# Mutating a nanobody against a Sulfolobaceae UPF0033 protein

A phenylalanine, the only aromatic residue of the site, sits on a helix among methionines in our target, a UPF0033 domain-containing protein from Sulfolobaceae. Nothing was measured in the laboratory: every structure and outcome here was computed.

Target sequence: MEELNLLDLECPEPFMRVAAKLMKMKEGKLKVTFRDPKCDEMIMEAVKLMDCKVLEHSSNNGTFTLVLEKSNAPGNENKVQELGGC

Starting nanobody: EVQLVESGGGLVQPGGSLRLSCAASGVTSGNYIMGWFRQAPGKGREFVATHTSSSSSTRTNYADSVKGRFTISRDNAGNSVYLQMNSLRAEDTAVYYCLFLYVNYGRRPYVGLYWGQGTQVTVSS

Backbone model:
Amino acid sequence: MEELNLLDLECPEPFMRVAAKLMKMKEGKLKVTFRDPKCDEMIMEAVKLMDCKVLEHSSNNGTFTLVLEKSNAPGNENKVQELGGC
Amino acid sequence: EVQLVESGGGLVQPGGSLRLSCAASGVTSGNYIMGWFRQAPGKGREFVATHTSSSSSTRTNYADSVKGRFTISRDNAGNSVYLQMNSLRAEDTAVYYCLFLYVNYGRRPYVGLYWGQGTQVTVSS
């Protein structure tokens, strides 16, 4: 399982790192740790847009842990997801 | 609305070079990921390269099959990304698609994933 330690990065960098990694991956699992809560929603929406599964999404003492699974080649459709659903 | 236009494809001999361009419109300057995927006939889209740009960093990633031969870069003056392809091989023949992942922070914030229409690269003697 590949891991990304993004604890010392501020938004949007954790989002950018996760998204770029998922684009490069063909398939497999990715564990991500980060602290910036501003990135949590952006990361989760990007994961959905890239058709990845969320196996774990937790937080403890300000540290977010995310385990993702990518199983397919990317699709070919444009997708948009609103942030901050209120 | 975000739109992507690729250009620069064509027919080239093995060992030759091409430079692909992708121009994004409908975006503000800021943080984004632009990249290139390719699709050979009868196959799924394959990752080629990404360029990640933020106010504090720039990062690039490449598929193992193109490392050392392809270079992704970005135009600082605009929202364009380029793929310089050197030492082209027959297996590089594919339709090349630009991809853009963008976060918009306007009145209705969103994350968008956008694909271009594709540009054909053919490497043949």

Numbering is sequential along each chain, with no antibody scheme, and all mutations are in the binder. Initially, the binder's CDRs and framework covered the target helix carrying F15, M16 and M23. CDR3 also reached a second helix at M42 and L49, and paired its backbone with the target strand K79 to E82.

## L99F and P109M

Against the target, the L99F/P109M form was predicted to perform worse than the starting design. In CDR3, L99 had rested on target M23, while P109 touched target L83 and shared a backbone hydrogen bond with it. The variant had no reliable pose, so crowding by phenylalanine or loss of proline's rigidity remained conjecture. Neither mutation was kept.

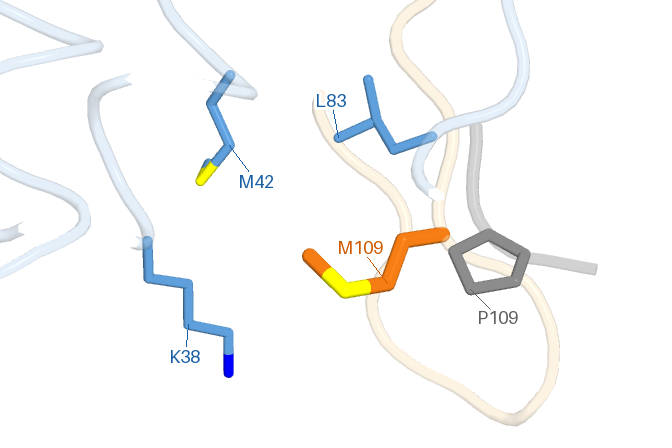
P109M near target K38, M42 and L83, with the old side chain gray, the new one orange and target residues blue. Dashes in these pictures mark polar contacts in a single prediction; the text goes by what most predictions agree on, which may be fewer bonds.

## R59I

The predicted binding verdict for R59I was an improvement. In CDR2, R59 had lain against target R17, bringing two positive charges together. Isoleucine kept the contact without the charge, which probably relieved repulsion. This variant became the running best.

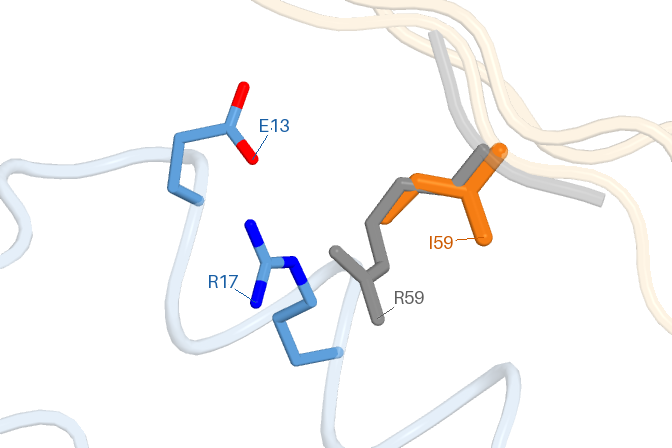
R59I beside target E13 and R17.

## S56R, L101I and P109S

The expected consequence of S56R, L101I and P109S was preserved binding. In CDR2, S56 had hydrogen-bonded to target E13, whereas arginine only grazed E10 and E13. In CDR3, I101 stayed on target M23 but exchanged F15 for M50, and binder I33 picked up F15. S109 retained both the packing and the backbone bond with target L83, so that bond did not require proline. The running best stood.

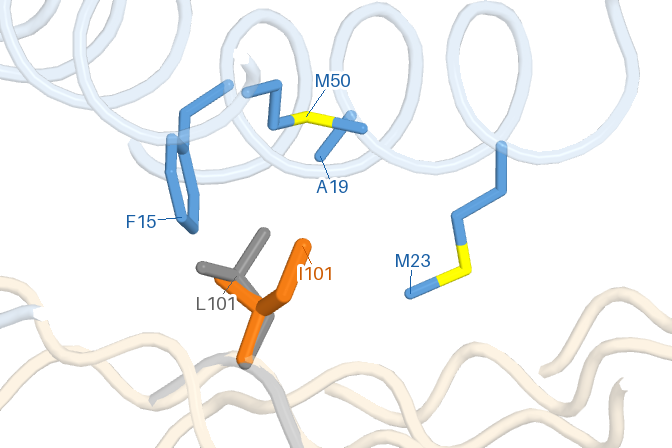
L101I among target F15, A19, M23 and M50.

## S56V

Compared with the running best, S56V was computed to be equivalent. Valine has no hydroxyl, and simple packing replaced the hydrogen bond to target E13. The mutation was not carried forward.

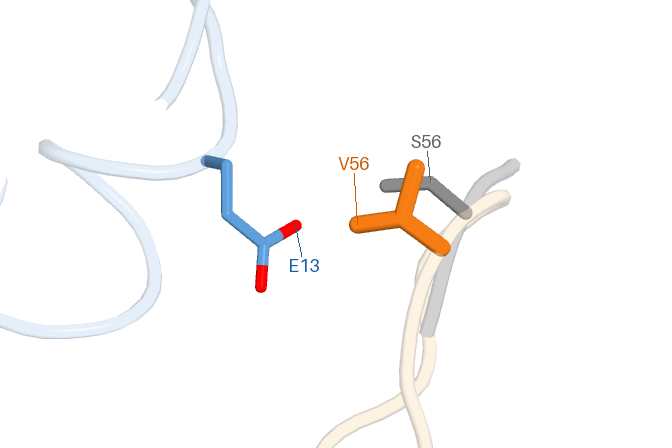
S56V next to target E13.

## S56G

The S56G form was predicted to perform on a par with the running best. Glycine gave up the bond to target E13 and made no lasting contact in return. That bond was probably worth little, as is common where water competes for polar groups. Serine stayed.

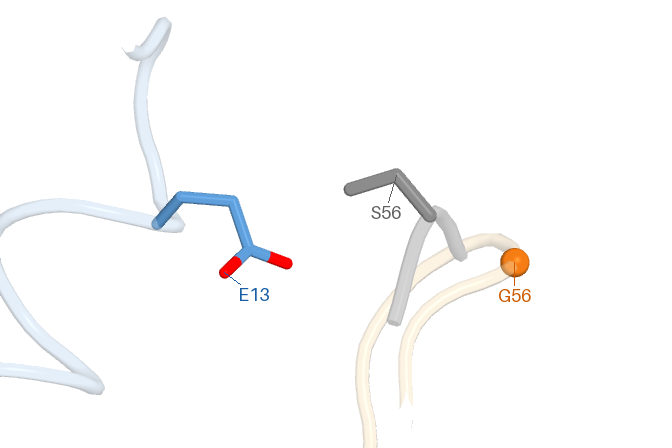
S56G and target E13.

## V103E and L113R

For V103E with L113R, the verdict was steady predicted binding. In CDR3, glutamate touched target F15 and M42, as valine had. R113 preserved leucine's contact with target L49 and its backbone bond to K79. It added a salt bridge to target D51 and hydrogen bonds to the backbone of L49 and E77, but brought its charge near K79. Gains and costs may have cancelled, and the pair was not adopted.

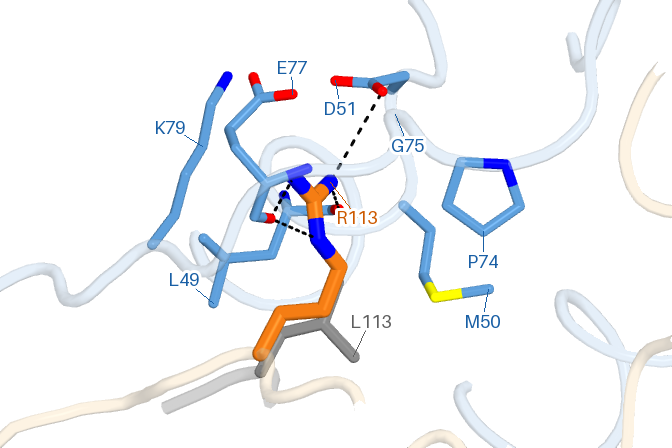
L113R with target L49, M50, D51, P74, G75, E77 and K79.

## Y32I and S56Y

Y32I and S56Y together left modelled binding about the same. CDR1 position 32 only brushed target M16 with either side chain, while Y56 leaned on target E13 in place of serine's hydrogen bond. Both positions appeared peripheral, and the running best was unchanged.

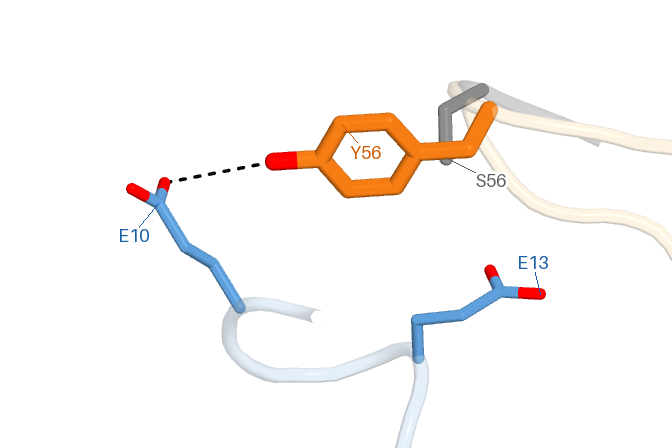
S56Y near target E10 and E13.

## P109K and Y114E

Relative to the running best, P109K with Y114E was computed to be worse. The pose shifted. K109 lost the backbone bond to target L83 and barely reached E45, while E114 lost the tyrosine's contacts with target N78 and V80. The salt bridge from binder R108 to target E82 also disappeared. CDR3 seemed to have loosened along the strand, though neither mutation could be blamed alone. Both were discarded.

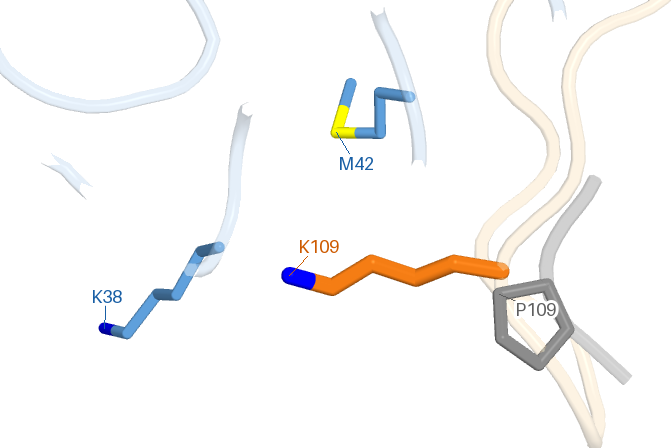
P109K near target K38 and M42, with the old binder laid onto the new pose.

## N31F and V111L

Against the target, the N31F/V111L form was predicted to outperform the running best. In CDR1, phenylalanine kept asparagine's contacts with target P12 and M16 and added F15. In CDR3, leucine kept valine's contacts with target F15, L49 and L83 and its backbone bond to Q81, while extending to E45 and A46.

Both larger, nonpolar side chains plausibly buried more of the surface around target F15, but their shares could not be separated. The pair entered the running best.

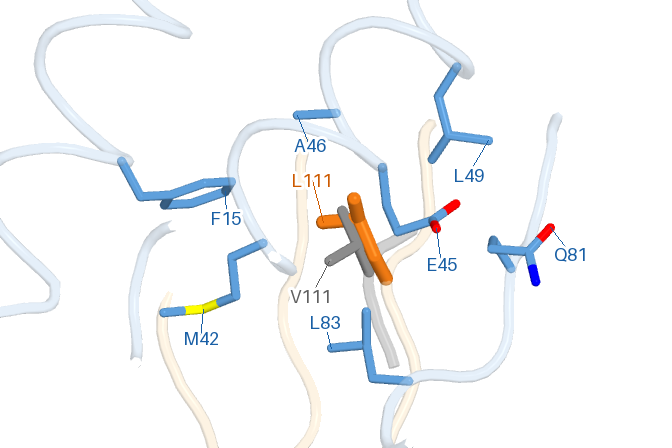
V111L among target F15, M42, E45, A46, L49, Q81 and L83.

## Y32F, T52I and I59R

The verdict on Y32F, T52I and I59R was improved predicted binding. In CDR2, T52 had only skimmed target M16 and A20, whereas isoleucine settled against M16 and R17. F32 made no stable target contact, and binder I33 gained target F15. Restoring R59 brought back the like-charge pairing with target R17.

Since removing that arginine had helped earlier, the other mutations may have outweighed its cost or altered its surroundings. No variant isolated the cause. All three were carried forward.

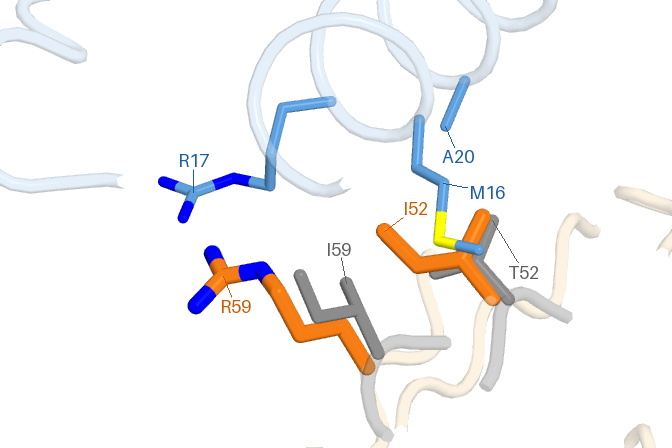
T52I and I59R with target M16, R17 and A20.

## F31T and L111P

The expected consequence of F31T with L111P was greatly weakened binding. No dependable pose emerged. Both original residues had touched target F15, and L111 had also bonded to the backbone of target Q81. Threonine offers less nonpolar surface, and proline lacks the amide hydrogen used in strand pairing, so either could have contributed. The running best stood.

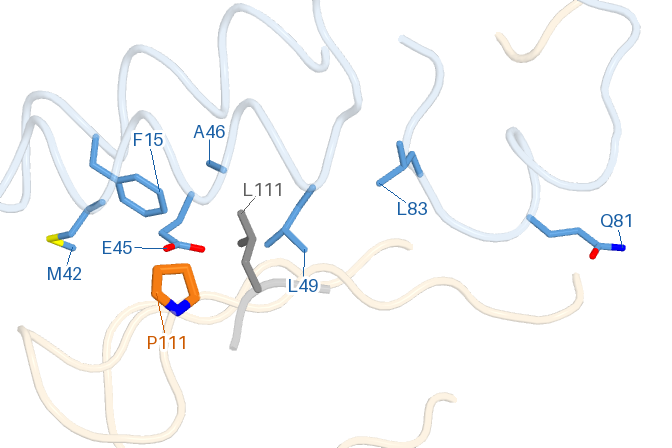
L111P with target F15, M42, E45, A46, L49, Q81 and L83.

## L101G

Compared with the running best, L101G was computed to be far worse. L101 had lain against target F15, and the variant could not be placed with confidence. Isoleucine had been tolerated here in combination, suggesting a need for nonpolar bulk, either to fill the interface or to support CDR3. Leucine stayed.

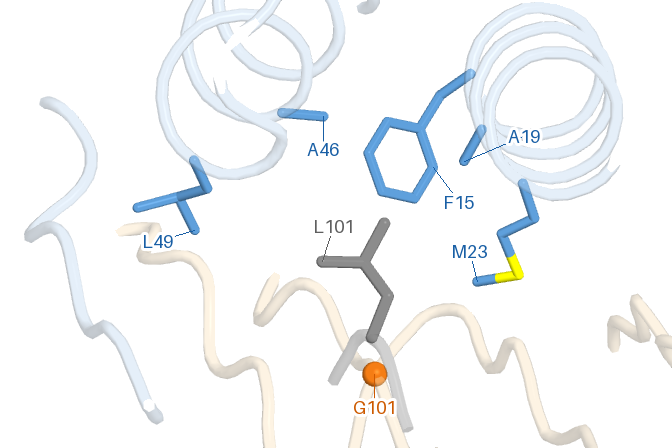
L101G near target F15, A19, M23, A46 and L49, with the variant laid onto the earlier design's pose.

## L113D

The L113D form was predicted to perform far worse than the running best. Leucine had touched target L49 and paired with the backbone of K79, but aspartate yielded no trustworthy pose. Arginine had been accommodated earlier, so charge as such seemed an unlikely cause. A short acid probably covered L49 poorly and may have been repelled by target D51. It was discarded.

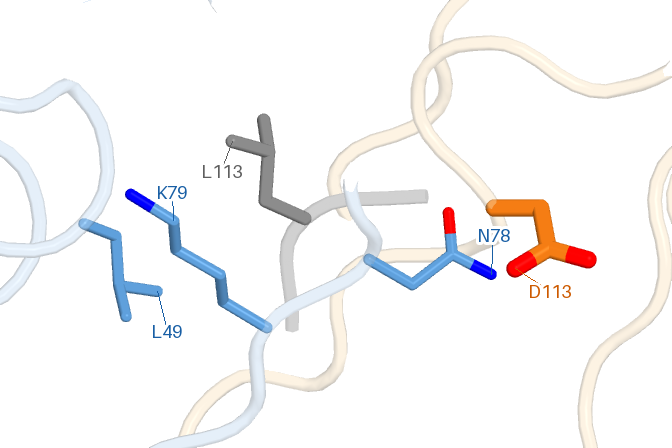
L113D near target L49, N78 and K79, with the variant laid onto the earlier design's pose.

## F31T, N104D and Y105R

For F31T, N104D and Y105R, the verdict was much poorer predicted binding. T31 still touched target P12 and M16 but lost F15, as did binder I33. In CDR3, position 104 had no persistent contact before or after, and R105 merely grazed target M42, where tyrosine had no steady hold. Uncovering F15 was a plausible cause, although the new charges might also have disturbed the loop. None was kept.

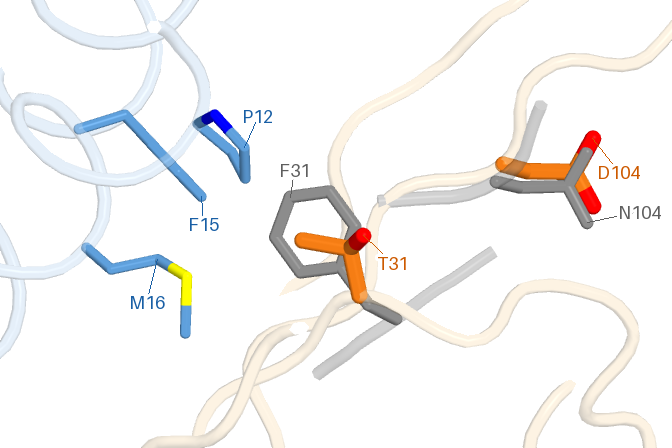
F31T and N104D, with target P12, F15 and M16.

## S57N

S57N preserved modelled binding. This CDR2 serine had only a glancing contact with target E13 in the running best, and asparagine had no consistent contact, so there was apparently little to lose. Serine was retained.

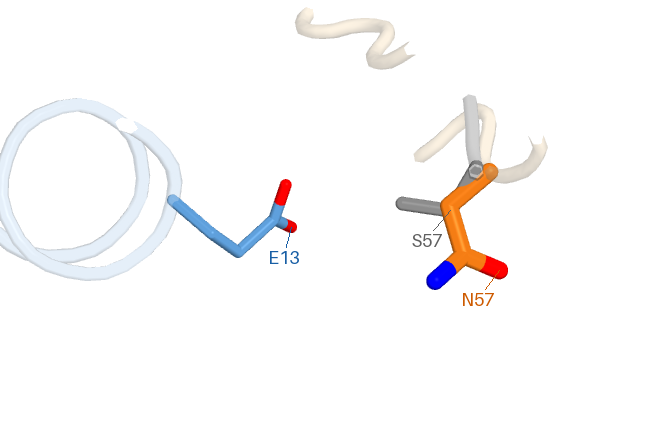
S57N near target E13.

## R107E and L111P

Relative to the running best, R107E with L111P was computed to be far worse. There was no credible pose. In CDR3, R107 had made no lasting target contact, whereas L111 had bridged both target helices and the strand. Proline at 111 featured in two such collapses, making it the likelier cause, though it was never tried alone. Both mutations were discarded.

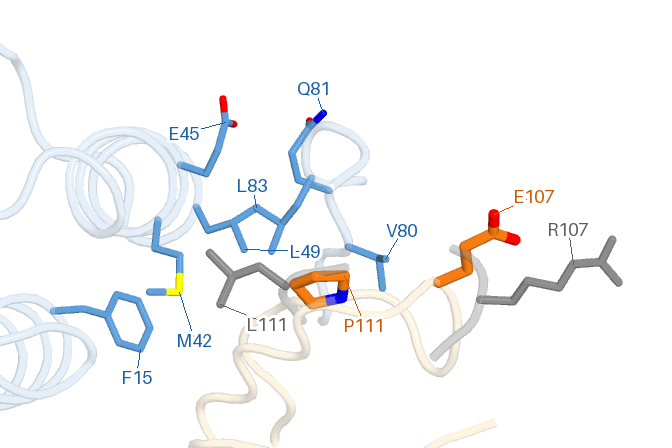
L111P and R107E with target F15, M42, E45, L49, V80, Q81 and L83, the variant laid onto the earlier design's pose.

## S56G in the later background

On this background, the S56G form was predicted to match the running best. Serine by now scarcely reached target E13, and glycine made no steady contact. The mutation was not adopted.

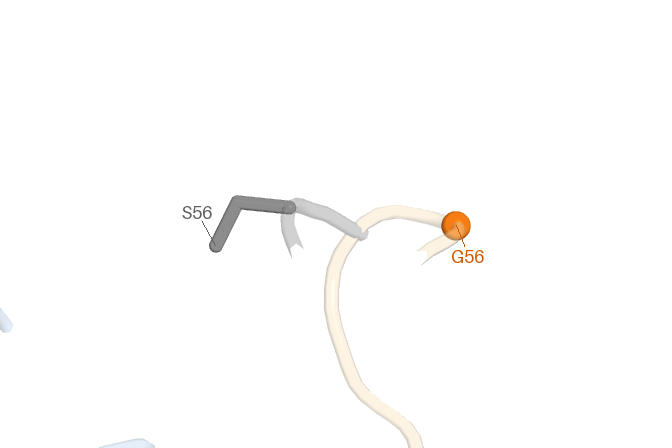
S56G, with the old binder laid onto the new pose and no target residue close enough to draw.

## The resulting design

The best design overall carried N31F, Y32F, T52I and V111L, with position 59 back at arginine. Its predicted binding was far better than that of the start, and its modelled interface was moderately confident.

Final sequence: EVQLVESGGGLVQPGGSLRLSCAASGVTSGFFIMGWFRQAPGKGREFVATHISSSSSTRTNYADSVKGRFTISRDNAGNSVYLQMNSLRAEDTAVYYCLFLYVNYGRRPYLGLYWGQGTQVTVSS

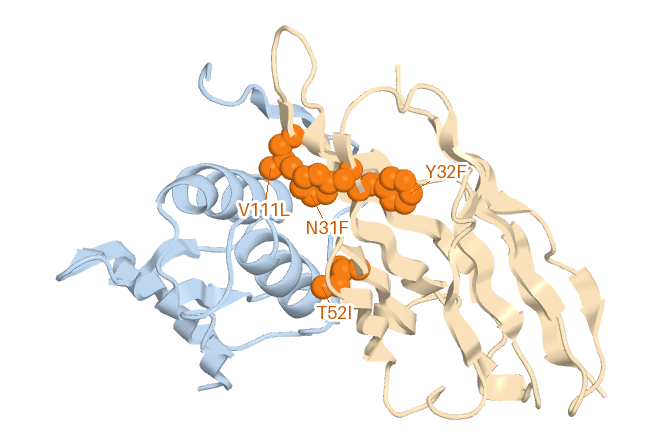
The final complex, with the target pale blue, the binder pale orange and side chains differing from the start as orange spheres.

## What this target wants

The predictions favored nonpolar coverage of target F15, M16 and M23. Binder F31, I33, L101 and L111 surrounded F15, I52 lay on M16, and F37, F47 and L99 met M23. An aromatic at 31, leucine at 111 and isoleucine at 52 each arrived in a favorable combination, while 101 appeared to need aliphatic bulk.

They also favored an intact CDR3 pairing, with the backbone of binder 109, 111 and 113 bonded to target L83, Q81 and K79. Position 113 suited a side chain long enough to cover target L49, and Y114 and W115 lay along the target's strand and preceding loop.

Binder positions 32, 56 and 57 were permissive, and isoleucine at 59 helped when tried alone. The predictions argued against glycine at 101 and aspartate at 113. On evidence from combinations only, they also disfavored proline at 111, threonine at 31, and the pairs L99F/P109M and P109K/Y114E.